Antibody Fv variants modelled against a bacterial orphan protein

A loop glutamate, ringed by hydrogen-bond donors from the antibody, was the most distinctive residue of the site on the target, a bacterial orphan protein or one domain of it. All structures and binding outcomes described here were computed, and none was measured. Numbering ran sequentially along each chain.

Target sequence: MKKTIALTHPKIKTARLVDSIKHDIKKYLGRERRKALPEGTDYWTFDCQFGATQETAVEVFTSEINKKIDEAVEQELTGFYVEILARAAAHKPKTDTTQND

Starting Fv: VH: EVQLVESGGGLVKPGGSLRLSCAASGFTFSDYRMHWVRQTPEKRLEWVATITQSGIRTYFPDSVKGRFTISRDNAKNSLYLQMNSLRAEDTAVYYCARWRTEIGRRAEFYFDVWGQGTTVTVSS VL: DIVMTQTPLSLSVTPGQPASISCKSSQRLVLSDGYSPLNWYLQKPGQSPQLLIYYASKRASGVPDRFSGSGSGTDFTLKISRVEAEDVGVYYCMQFLQFPFTFGGGTKVEIK

Predicted complex (target, then binder):
Amino acid sequence: MKKTIALTHPKIKTARLVDSIKHDIKKYLGRERRKALPEGTDYWTFDCQFGATQETAVEVFTSEINKKIDEAVEQELTGFYVEILARAAAHKPKTDTTQND
Amino acid sequence: EVQLVESGGGLVKPGGSLRLSCAASGFTFSDYRMHWVRQTPEKRLEWVATITQSGIRTYFPDSVKGRFTISRDNAKNSLYLQMNSLRAEDTAVYYCARWRTEIGRRAEFYFDVWGQGTTVTVSS
Amino acid sequence: DIVMTQTPLSLSVTPGQPASISCKSSQRLVLSDGYSPLNWYLQKPGQSPQLLIYYASKRASGVPDRFSGSGSGTDFTLKISRVEAEDVGVYYCMQFLQFPFTFGGGTKVEIK
């Protein structure tokens, strides 16, 4: 997902619009997590960035996206850029170095 | 004190390669987008490359895309520019620059810290 | 690409006199919050560039109030109400609406 999303609508109040946007992002993440994994991978993770534009975006964890949307509303942005790229990942192998405490 | 120090400039023939480094200190390097900006002999400023905080995303103008690679090592507080297939028009002073992204309640966006620059000369 | 055009290319100013620098963009520079994604940098002789004005009109920390930025859309102006010897250098406008980030060609300010 690479989208510029509007925070204003002629008929929908901002709070309802924001709730709809957050719901759509949650559904997108769920759909991506259910996709078949490439051979040699264990799970889907996501590389996200958020900002007023792509050029001013900062990298964020998926768990921070809703807070960033709320901050964008507080800053009176009329829209924002969000980028959510799925990446197939593997668990790191355990090292032989033991933690003996 | 916040500092950026470039190194690795020099004289190189057209078609050659050069790797620039930028050592960062006095701030949490991994919190910032970093950029390379160059200044030509004619004193024009040109944006050359951007890298995101984690290094996953990079951006370039068409003039250097495919020839230049930007990377970072957050454990070493270091930024790099790999320049391949160098041309005479790449002759410039190369600055690394910190991009201010977000502070407190309102985001402010500008190059807030610049290094002193390192000179690259591409000449036969 | 957004082309940034600065005029004049150079100024020779008597100390204490005003100076004005124009920056025009080939496209409108407006963010969704209404702010202008346009910054001004000053490069003093022998130094790296430093921020002077951000968002077209906001002075960076430590910048004297004789510097002011104005404008919106495609037309922006930097004014120095009374030029001092320490103001000599090259002034650049820069847009950050979209990649590639682009600078104006620079305006050299000298003392007469």

Antibody residues are labelled heavy or light, and all others belong to the target. In the starting model the glutamate, Glu59, accepted hydrogen bonds from heavy Thr52 and heavy Ser54, while heavy Arg57 formed salt bridges with it and with strand residue Glu83. CDR-H3 reached the helical residues Lys68 and Gln75, CDR-L3 covered Glu55 and Thr56, and CDR-L1 met the loop bearing Leu77 and Thr78. Each variant was made from, and compared with, the best design at that point, called the parent sequence.

According to the structural model, light S32L greatly decreased binding. The serine had rested against Thr78 and hydrogen-bonded to it through its own backbone, whereas the leucine variant could not be placed reliably. A branched hydrocarbon may have been too bulky for such a close approach to the loop.

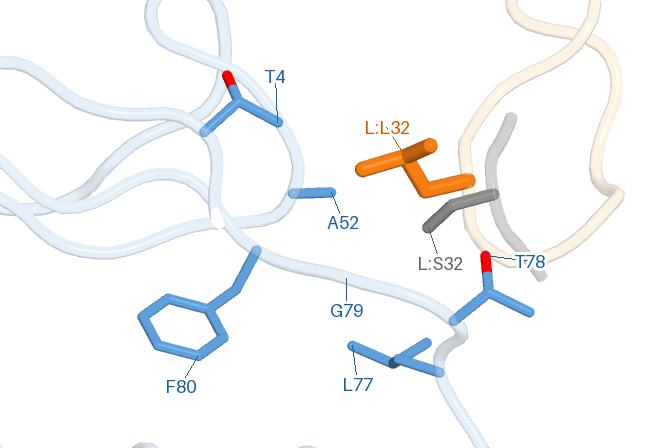
Light S32L is shown with the old side chain gray, the new one orange and target residues, including Leu77, Thr78 and Gly79, blue. These views use one predicted model apiece and draw its polar contacts as dashes; the text counts only contacts that most of the models share.

Applied to the parent sequence, heavy R33N was predicted to disfavor binding strongly. This CDR-H1 arginine had hydrogen-bonded to Gln49 and the backbone of Gln54, Glu55 and Ala57. No dependable complex emerged with asparagine, which was probably too short to span those partners and offered little hydrophobic surface in exchange.

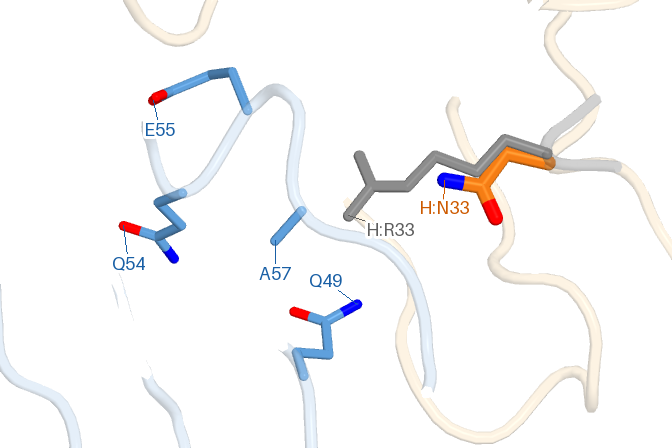
Heavy R33N is shown with target Gln49, Gln54, Glu55 and Ala57.

For light P37N, predicted affinity improved, and the variant became the parent sequence. Neither residue at this CDR-L1 position touched the target consistently. Elsewhere, heavy Glu102 lost both a salt bridge to Lys68 and an unfavorable proximity to Glu71. The contacts did not clearly explain the gain, although removing proline might have relaxed the loop.

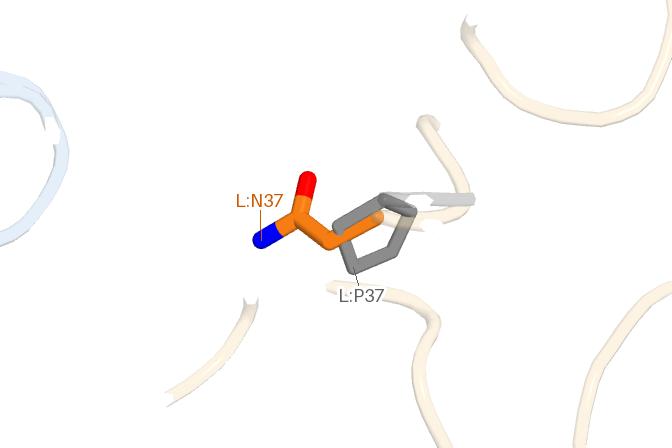
Light P37N is shown with no target residue near enough to draw.

The combination of heavy T101M, heavy R105E and light D33N was computed to be strongly affinity-reducing. In the parent sequence, heavy Thr101 lay against Val58, light Asp33 lay against Leu77, and heavy Arg105 made a salt bridge to Glu74 and a backbone hydrogen bond to Gln75. The variant had no well-defined placement. Repulsion between the new glutamate and Glu74 was a plausible cause, but the swaps were not separated.

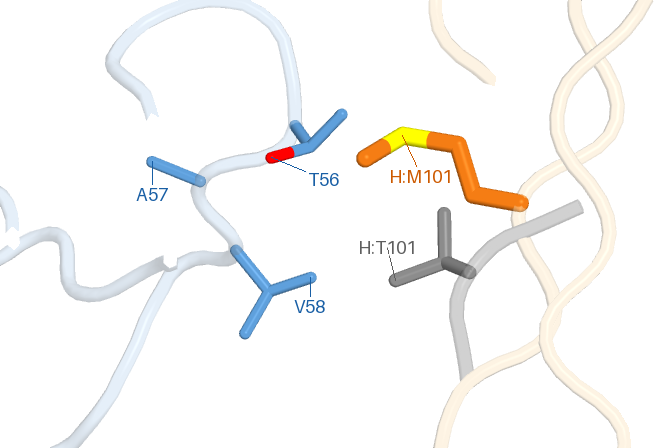
Heavy T101M is shown with target Thr56, Ala57 and Val58.

The variant carrying heavy T101S, A107L and F109A with light N37F, modelled in complex with the target, was seemingly a stronger binder and became the parent sequence. Heavy Ser101 exchanged threonine's Val58 contact for a hydrogen bond to the Thr56 backbone. Heavy Leu107 reached Leu77 and light Phe37 reached Thr53, both from previously unengaged positions, while heavy Ala109 still met Thr56. Heavy Ile103 also gained contact with Phe50 and Gly51. Added hydrophobic packing may have outweighed the loosening of CDR-H2 around Asp47, Gln49 and Glu59, though no single swap could be credited.

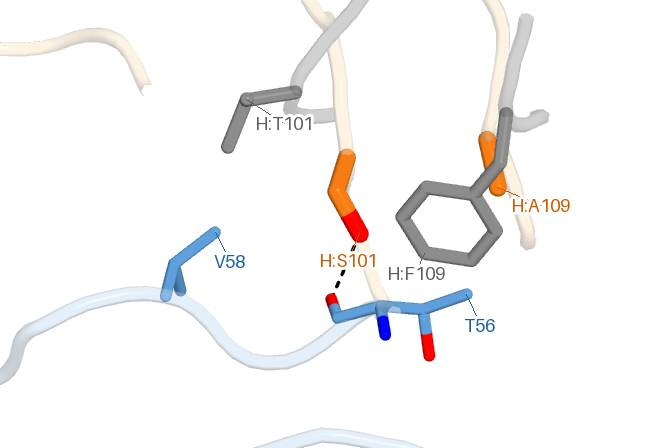
Heavy T101S and F109A are shown with target Thr56 and Val58.

According to the model, light D33T left binding essentially unaffected, and the parent sequence was retained. Aspartate had lain against Leu77 and Thr78 and hydrogen-bonded to the Thr78 backbone, whereas threonine only grazed Glu76 and Thr78. Those aspartate contacts apparently gave little net benefit, perhaps because removing water from a carboxylate is costly.

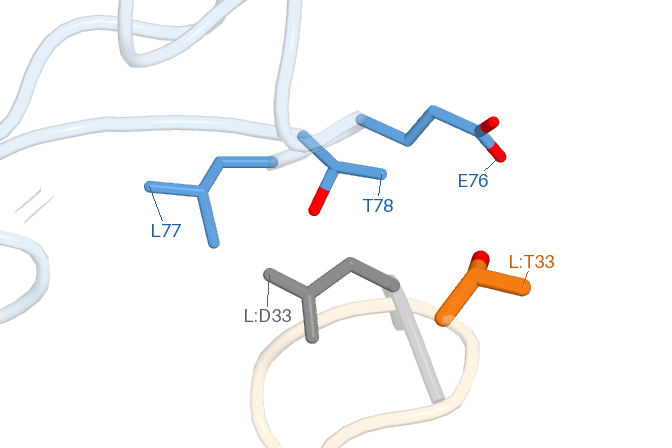
Light D33T is shown with target Glu76, Leu77 and Thr78.

Applied together, heavy R33W and G104Y with light Y35H and L97D were predicted to disfavor binding severely. The swaps affected the hydrogen-bond network of heavy Arg33, the bonds from heavy Gly104 and light Tyr35 to Gln75, and that tyrosine's contact with Leu77. They also put an acid where light Leu97 had brushed Glu55. Crowding or charge repulsion could have contributed, but the modelled complex was too uncertain to tell.

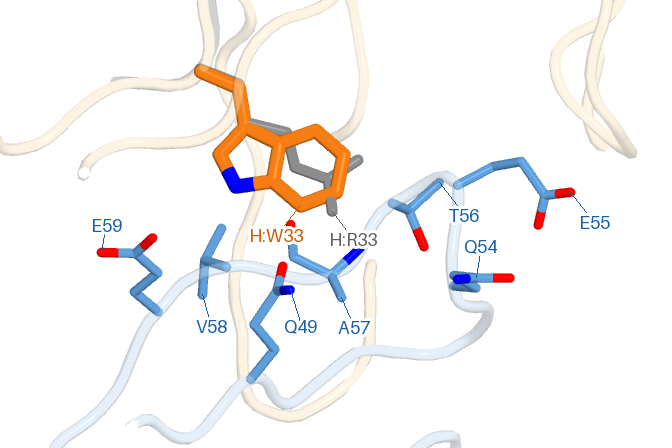
Heavy R33W, laid onto the earlier design's pose, is shown with target Gln49 and Gln54 through Glu59.

For heavy I56D, predicted affinity weakened sharply. The CDR-H2 isoleucine had rested on Asp47 in a target strand. Aspartate instead brought negative charge close to Glu59, and the hydrogen bond from heavy Thr52 to that glutamate disappeared. This single swap suggested that the acidic patch of Asp47, Glu59 and Glu83 tolerated a further carboxylate poorly.

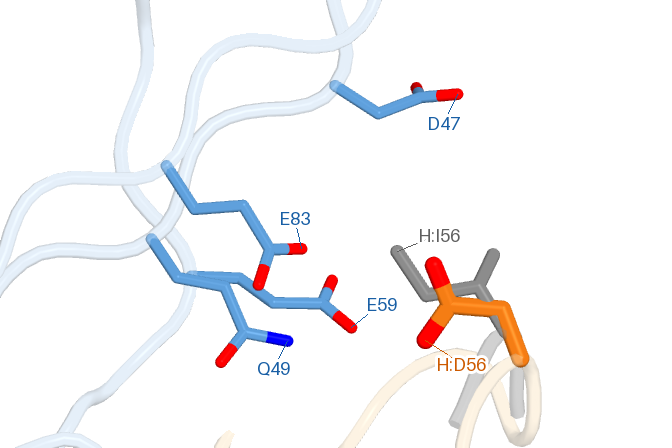
Heavy I56D is shown with target Asp47, Gln49, Glu59 and Glu83.

The set of heavy R33L, heavy I103L and light F99N was computed to be affinity-enhancing and was carried forward. Heavy Leu33 gave up arginine's hydrogen bonds for nonpolar contact with Val58. Heavy Leu103 had a narrower footprint than isoleucine but kept Phe50 and bonded to Gln75 through its backbone. Light Asn99 barely reached Glu55, against which phenylalanine had packed and made a backbone hydrogen bond. Meanwhile, heavy Arg57 regained its Gln49 contact and Glu59 salt bridge and no longer sat near Lys2. The credit could not be divided, but arginine was evidently dispensable at heavy position 33 in this setting, perhaps because leucine supplied packing that asparagine could not.

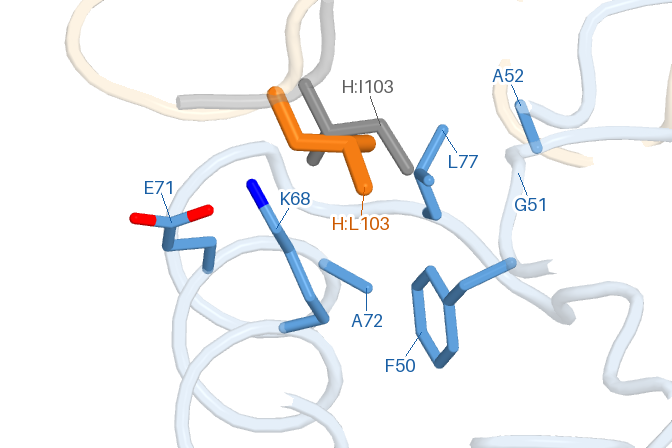
Heavy I103L is shown with target residues including Phe50, Gly51, Glu71, Ala72 and Leu77.

The heavy G104L variant, modelled with the target, was seemingly no different as a binder and was not retained. Glycine's backbone hydrogen bond to Gln75 gave way to leucine contact with Glu71, and heavy Glu102 came close to that same acid. The gain and the losses may have cancelled.

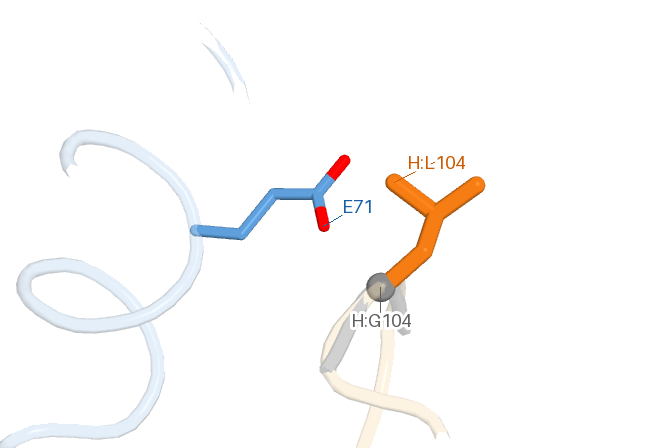
Heavy G104L is shown with target Glu71.

According to the structural model, heavy Q53P and L107I with light Y35K and F37A greatly decreased binding. Previously, heavy Gln53 had bonded to the Glu59 backbone, heavy Leu107 and light Tyr35 had each engaged Gln75 and Leu77, and light Phe37 had covered Thr53 and Thr56. No trustworthy arrangement was obtained afterwards. Proline's inability to donate a hydrogen bond and the loss of aromatic surface were both possible causes.

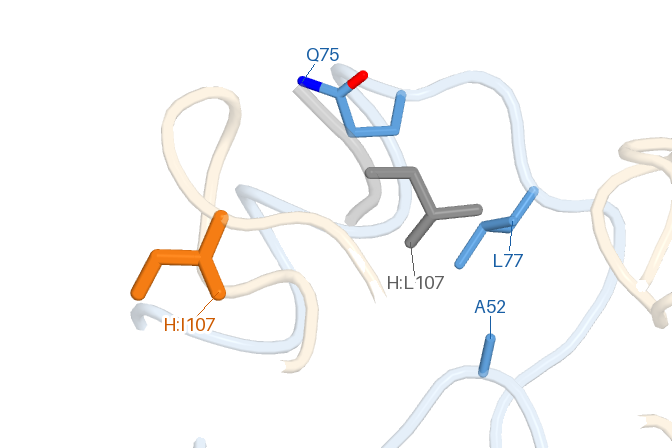
Heavy L107I, laid onto the earlier design's pose, is shown with target Ala52, Gln75 and Leu77.

Applied to the parent sequence, heavy L33N with light D33N and Y35K was predicted to disfavor binding. Heavy Asn33 traded the Val58 contact for a hydrogen bond to the Ala57 backbone. Light Asn33 stayed against Leu77 but held Thr78 only through its own backbone. Light Lys35 lost tyrosine's hold on Gln75 and Leu77, and heavy Leu107 also left Leu77. The new polar contact apparently did not repay the lost packing.

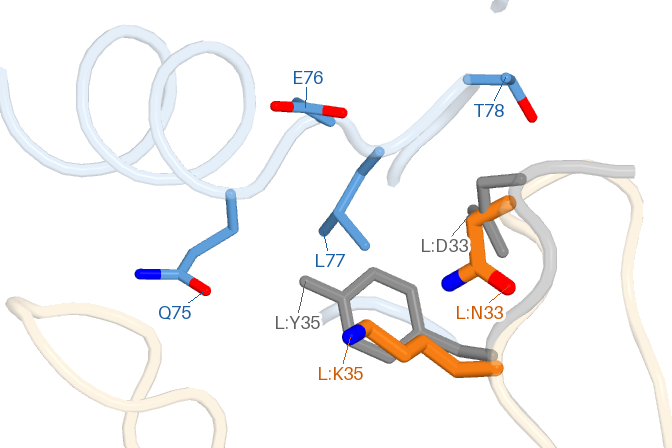
Light D33N and Y35K are shown with target Gln75 through Thr78.

For heavy T52K, predicted affinity weakened. Threonine had hydrogen-bonded to Glu59. Lysine still lay against that residue but formed no salt bridge, bonding instead to Gln49 and the backbone of Gln54 and Ala57. Although some packing was gained elsewhere, heavy Leu103 lost its bond to Gln75 and light Asp33 loosened from Leu77 and Thr78. The longer side chain may have disturbed the overall fit despite its complementary charge.

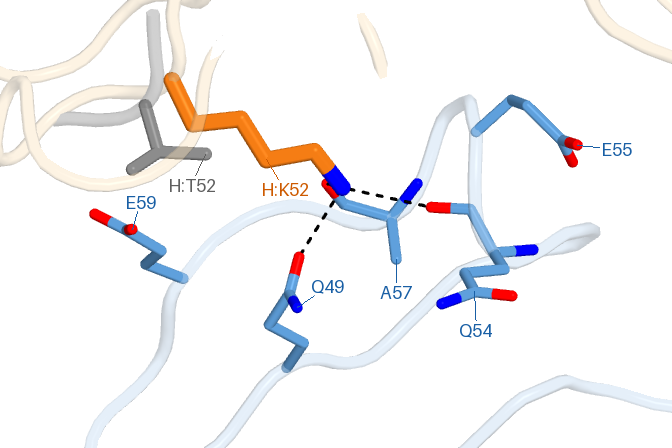
Heavy T52K is shown with target Gln49, Gln54, Glu55, Ala57 and Glu59.

The combination of heavy I56Y and G104R with light D33W and Y35P was computed to be strongly affinity-reducing. Heavy Tyr56 preserved the Asp47 contact, but heavy Arg104 lost glycine's bond to Gln75 and lay against Glu71, near the like-charged Lys67. Light Trp33 touched Thr8 and Thr78, and light Pro35 touched Leu77, both without their predecessors' hydrogen bonds. The bridge from heavy Arg57 to Glu59 and the bond from light Ser32 to Thr78 also vanished. This widespread loss of polar pairing probably contributed.

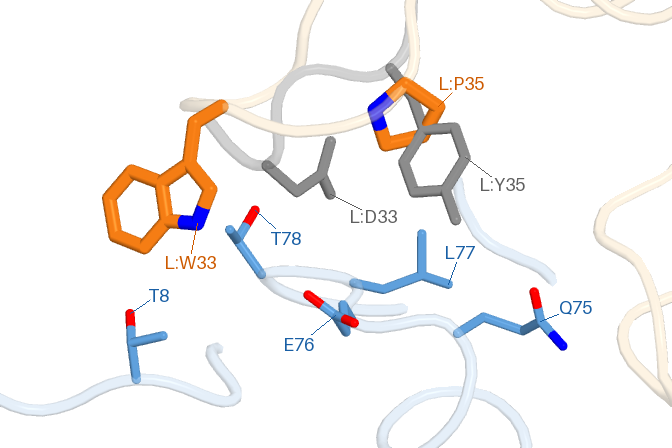
Light D33W and Y35P are shown with target Thr8 and Gln75 through Thr78.

The variant with heavy A109T and light F96Y and N99V was, as modelled, seemingly a much weaker binder. Light Phe96 had sat against Thr56, with heavy Ala109 and light Asn99 at the fringes of Thr56 and Glu55, respectively. The variant's position on the target remained unresolved. The added hydroxyl groups might have fitted poorly around Thr56, but the contacts established no cause.

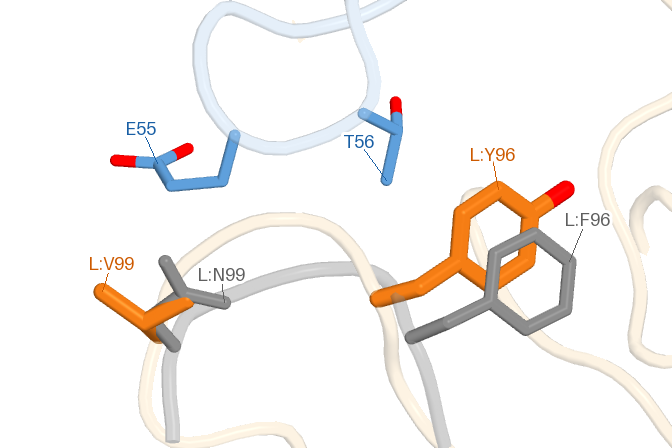
Light F96Y and N99V are shown with target Glu55 and Thr56.

According to the model, heavy W99Q and R106S with light S32N greatly decreased binding. Heavy Gln99 bonded to the backbone of Thr56, a residue tryptophan had only skimmed, and heavy Ser106 lost arginine's marginal contact with Gln75. Light Asn32 bonded to Thr78 through its backbone in place of serine's side-chain bond. The antibody shifted, gaining contacts at Val58 and Lys68 but losing the links from heavy Arg57 to Glu59, heavy Ser101 to Thr56 and heavy Leu103 to Phe50. As with light S32L, limited room at light position 32 was a possible factor, though not isolated here.

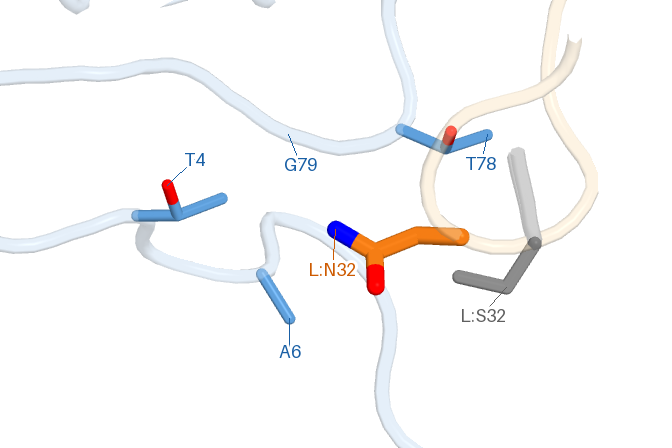
Light S32N, with the old binder laid onto the new pose, is shown with target Thr4, Ala6, Thr78 and Gly79.

Applied to the parent sequence, heavy S101T and R106I with light D33N were predicted to disfavor binding strongly. Heavy Thr101 returned to Val58 at the expense of the Thr56 hydrogen bond, and light Asn33 kept only packing against Thr78. Heavy Ile106, unlike the peripheral arginine, contacted Phe50, Ala72 and Leu77 and bonded to Gln75 through its backbone. However, heavy Leu103 lost Phe50, and both it and heavy Arg105 lost their bonds to Gln75. The isoleucine may have competed for a surface that CDR-H3 already occupied.

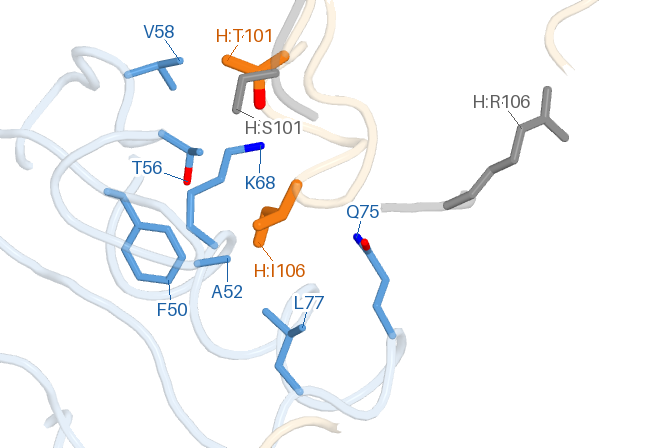
Heavy R106I and S101T, with the old binder laid onto the new pose, are shown with target residues including Phe50, Thr56, Val58, Gln75 and Leu77.

The best design overall carried heavy R33L, T101S, I103L, A107L and F109A with light P37F and F99N. Its interface was modelled with confidence, and its predicted binding was far better than that of the starting Fv.

Final Fv: VH: EVQLVESGGGLVKPGGSLRLSCAASGFTFSDYLMHWVRQTPEKRLEWVATITQSGIRTYFPDSVKGRFTISRDNAKNSLYLQMNSLRAEDTAVYYCARWRSELGRRLEAYFDVWGQGTTVTVSS VL: DIVMTQTPLSLSVTPGQPASISCKSSQRLVLSDGYSFLNWYLQKPGQSPQLLIYYASKRASGVPDRFSGSGSGTDFTLKISRVEAEDVGVYYCMQFLQNPFTFGGGTKVEIK

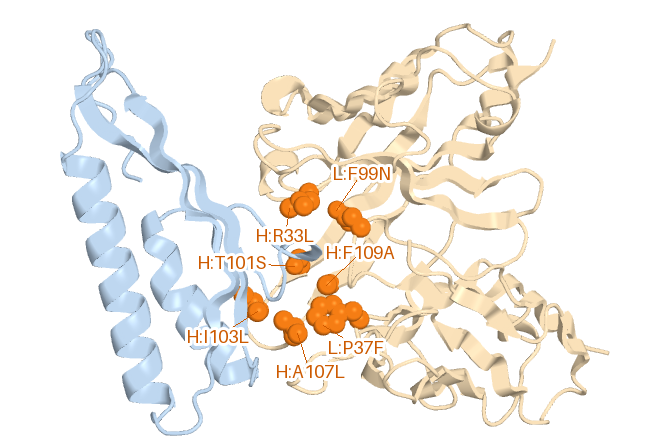
The whole final complex is shown with the target pale blue, the antibody pale orange and side chains that differ from the start as orange spheres.

Taken together, the predictions favored a binder that met Glu59 with small hydroxyl side chains at heavy positions 52 and 54, bridged Glu59 and Glu83 with heavy Arg57, and kept heavy position 56 uncharged. They favored hydrophobic cover from heavy Leu33 on Val58, heavy Leu103 on Phe50, heavy Leu107 and light Tyr35 on Leu77, and light Phe37, Phe96 and Phe101 around target Thr53, Glu55 and Thr56, although this rested on grouped swaps and modelled contacts. The preferred polar anchors were heavy Ser101 at Thr56, the CDR-H3 backbone at Gln75 and a small serine at light position 32 beside Thr78. Light position 33 tolerated threonine, and heavy position 104 tolerated leucine. The predictions argued against an acid at heavy 56, lysine at heavy 52, asparagine at heavy 33 and bulk at light 32, and, less directly, against replacing light Tyr35 or adding contacts that displaced existing ones.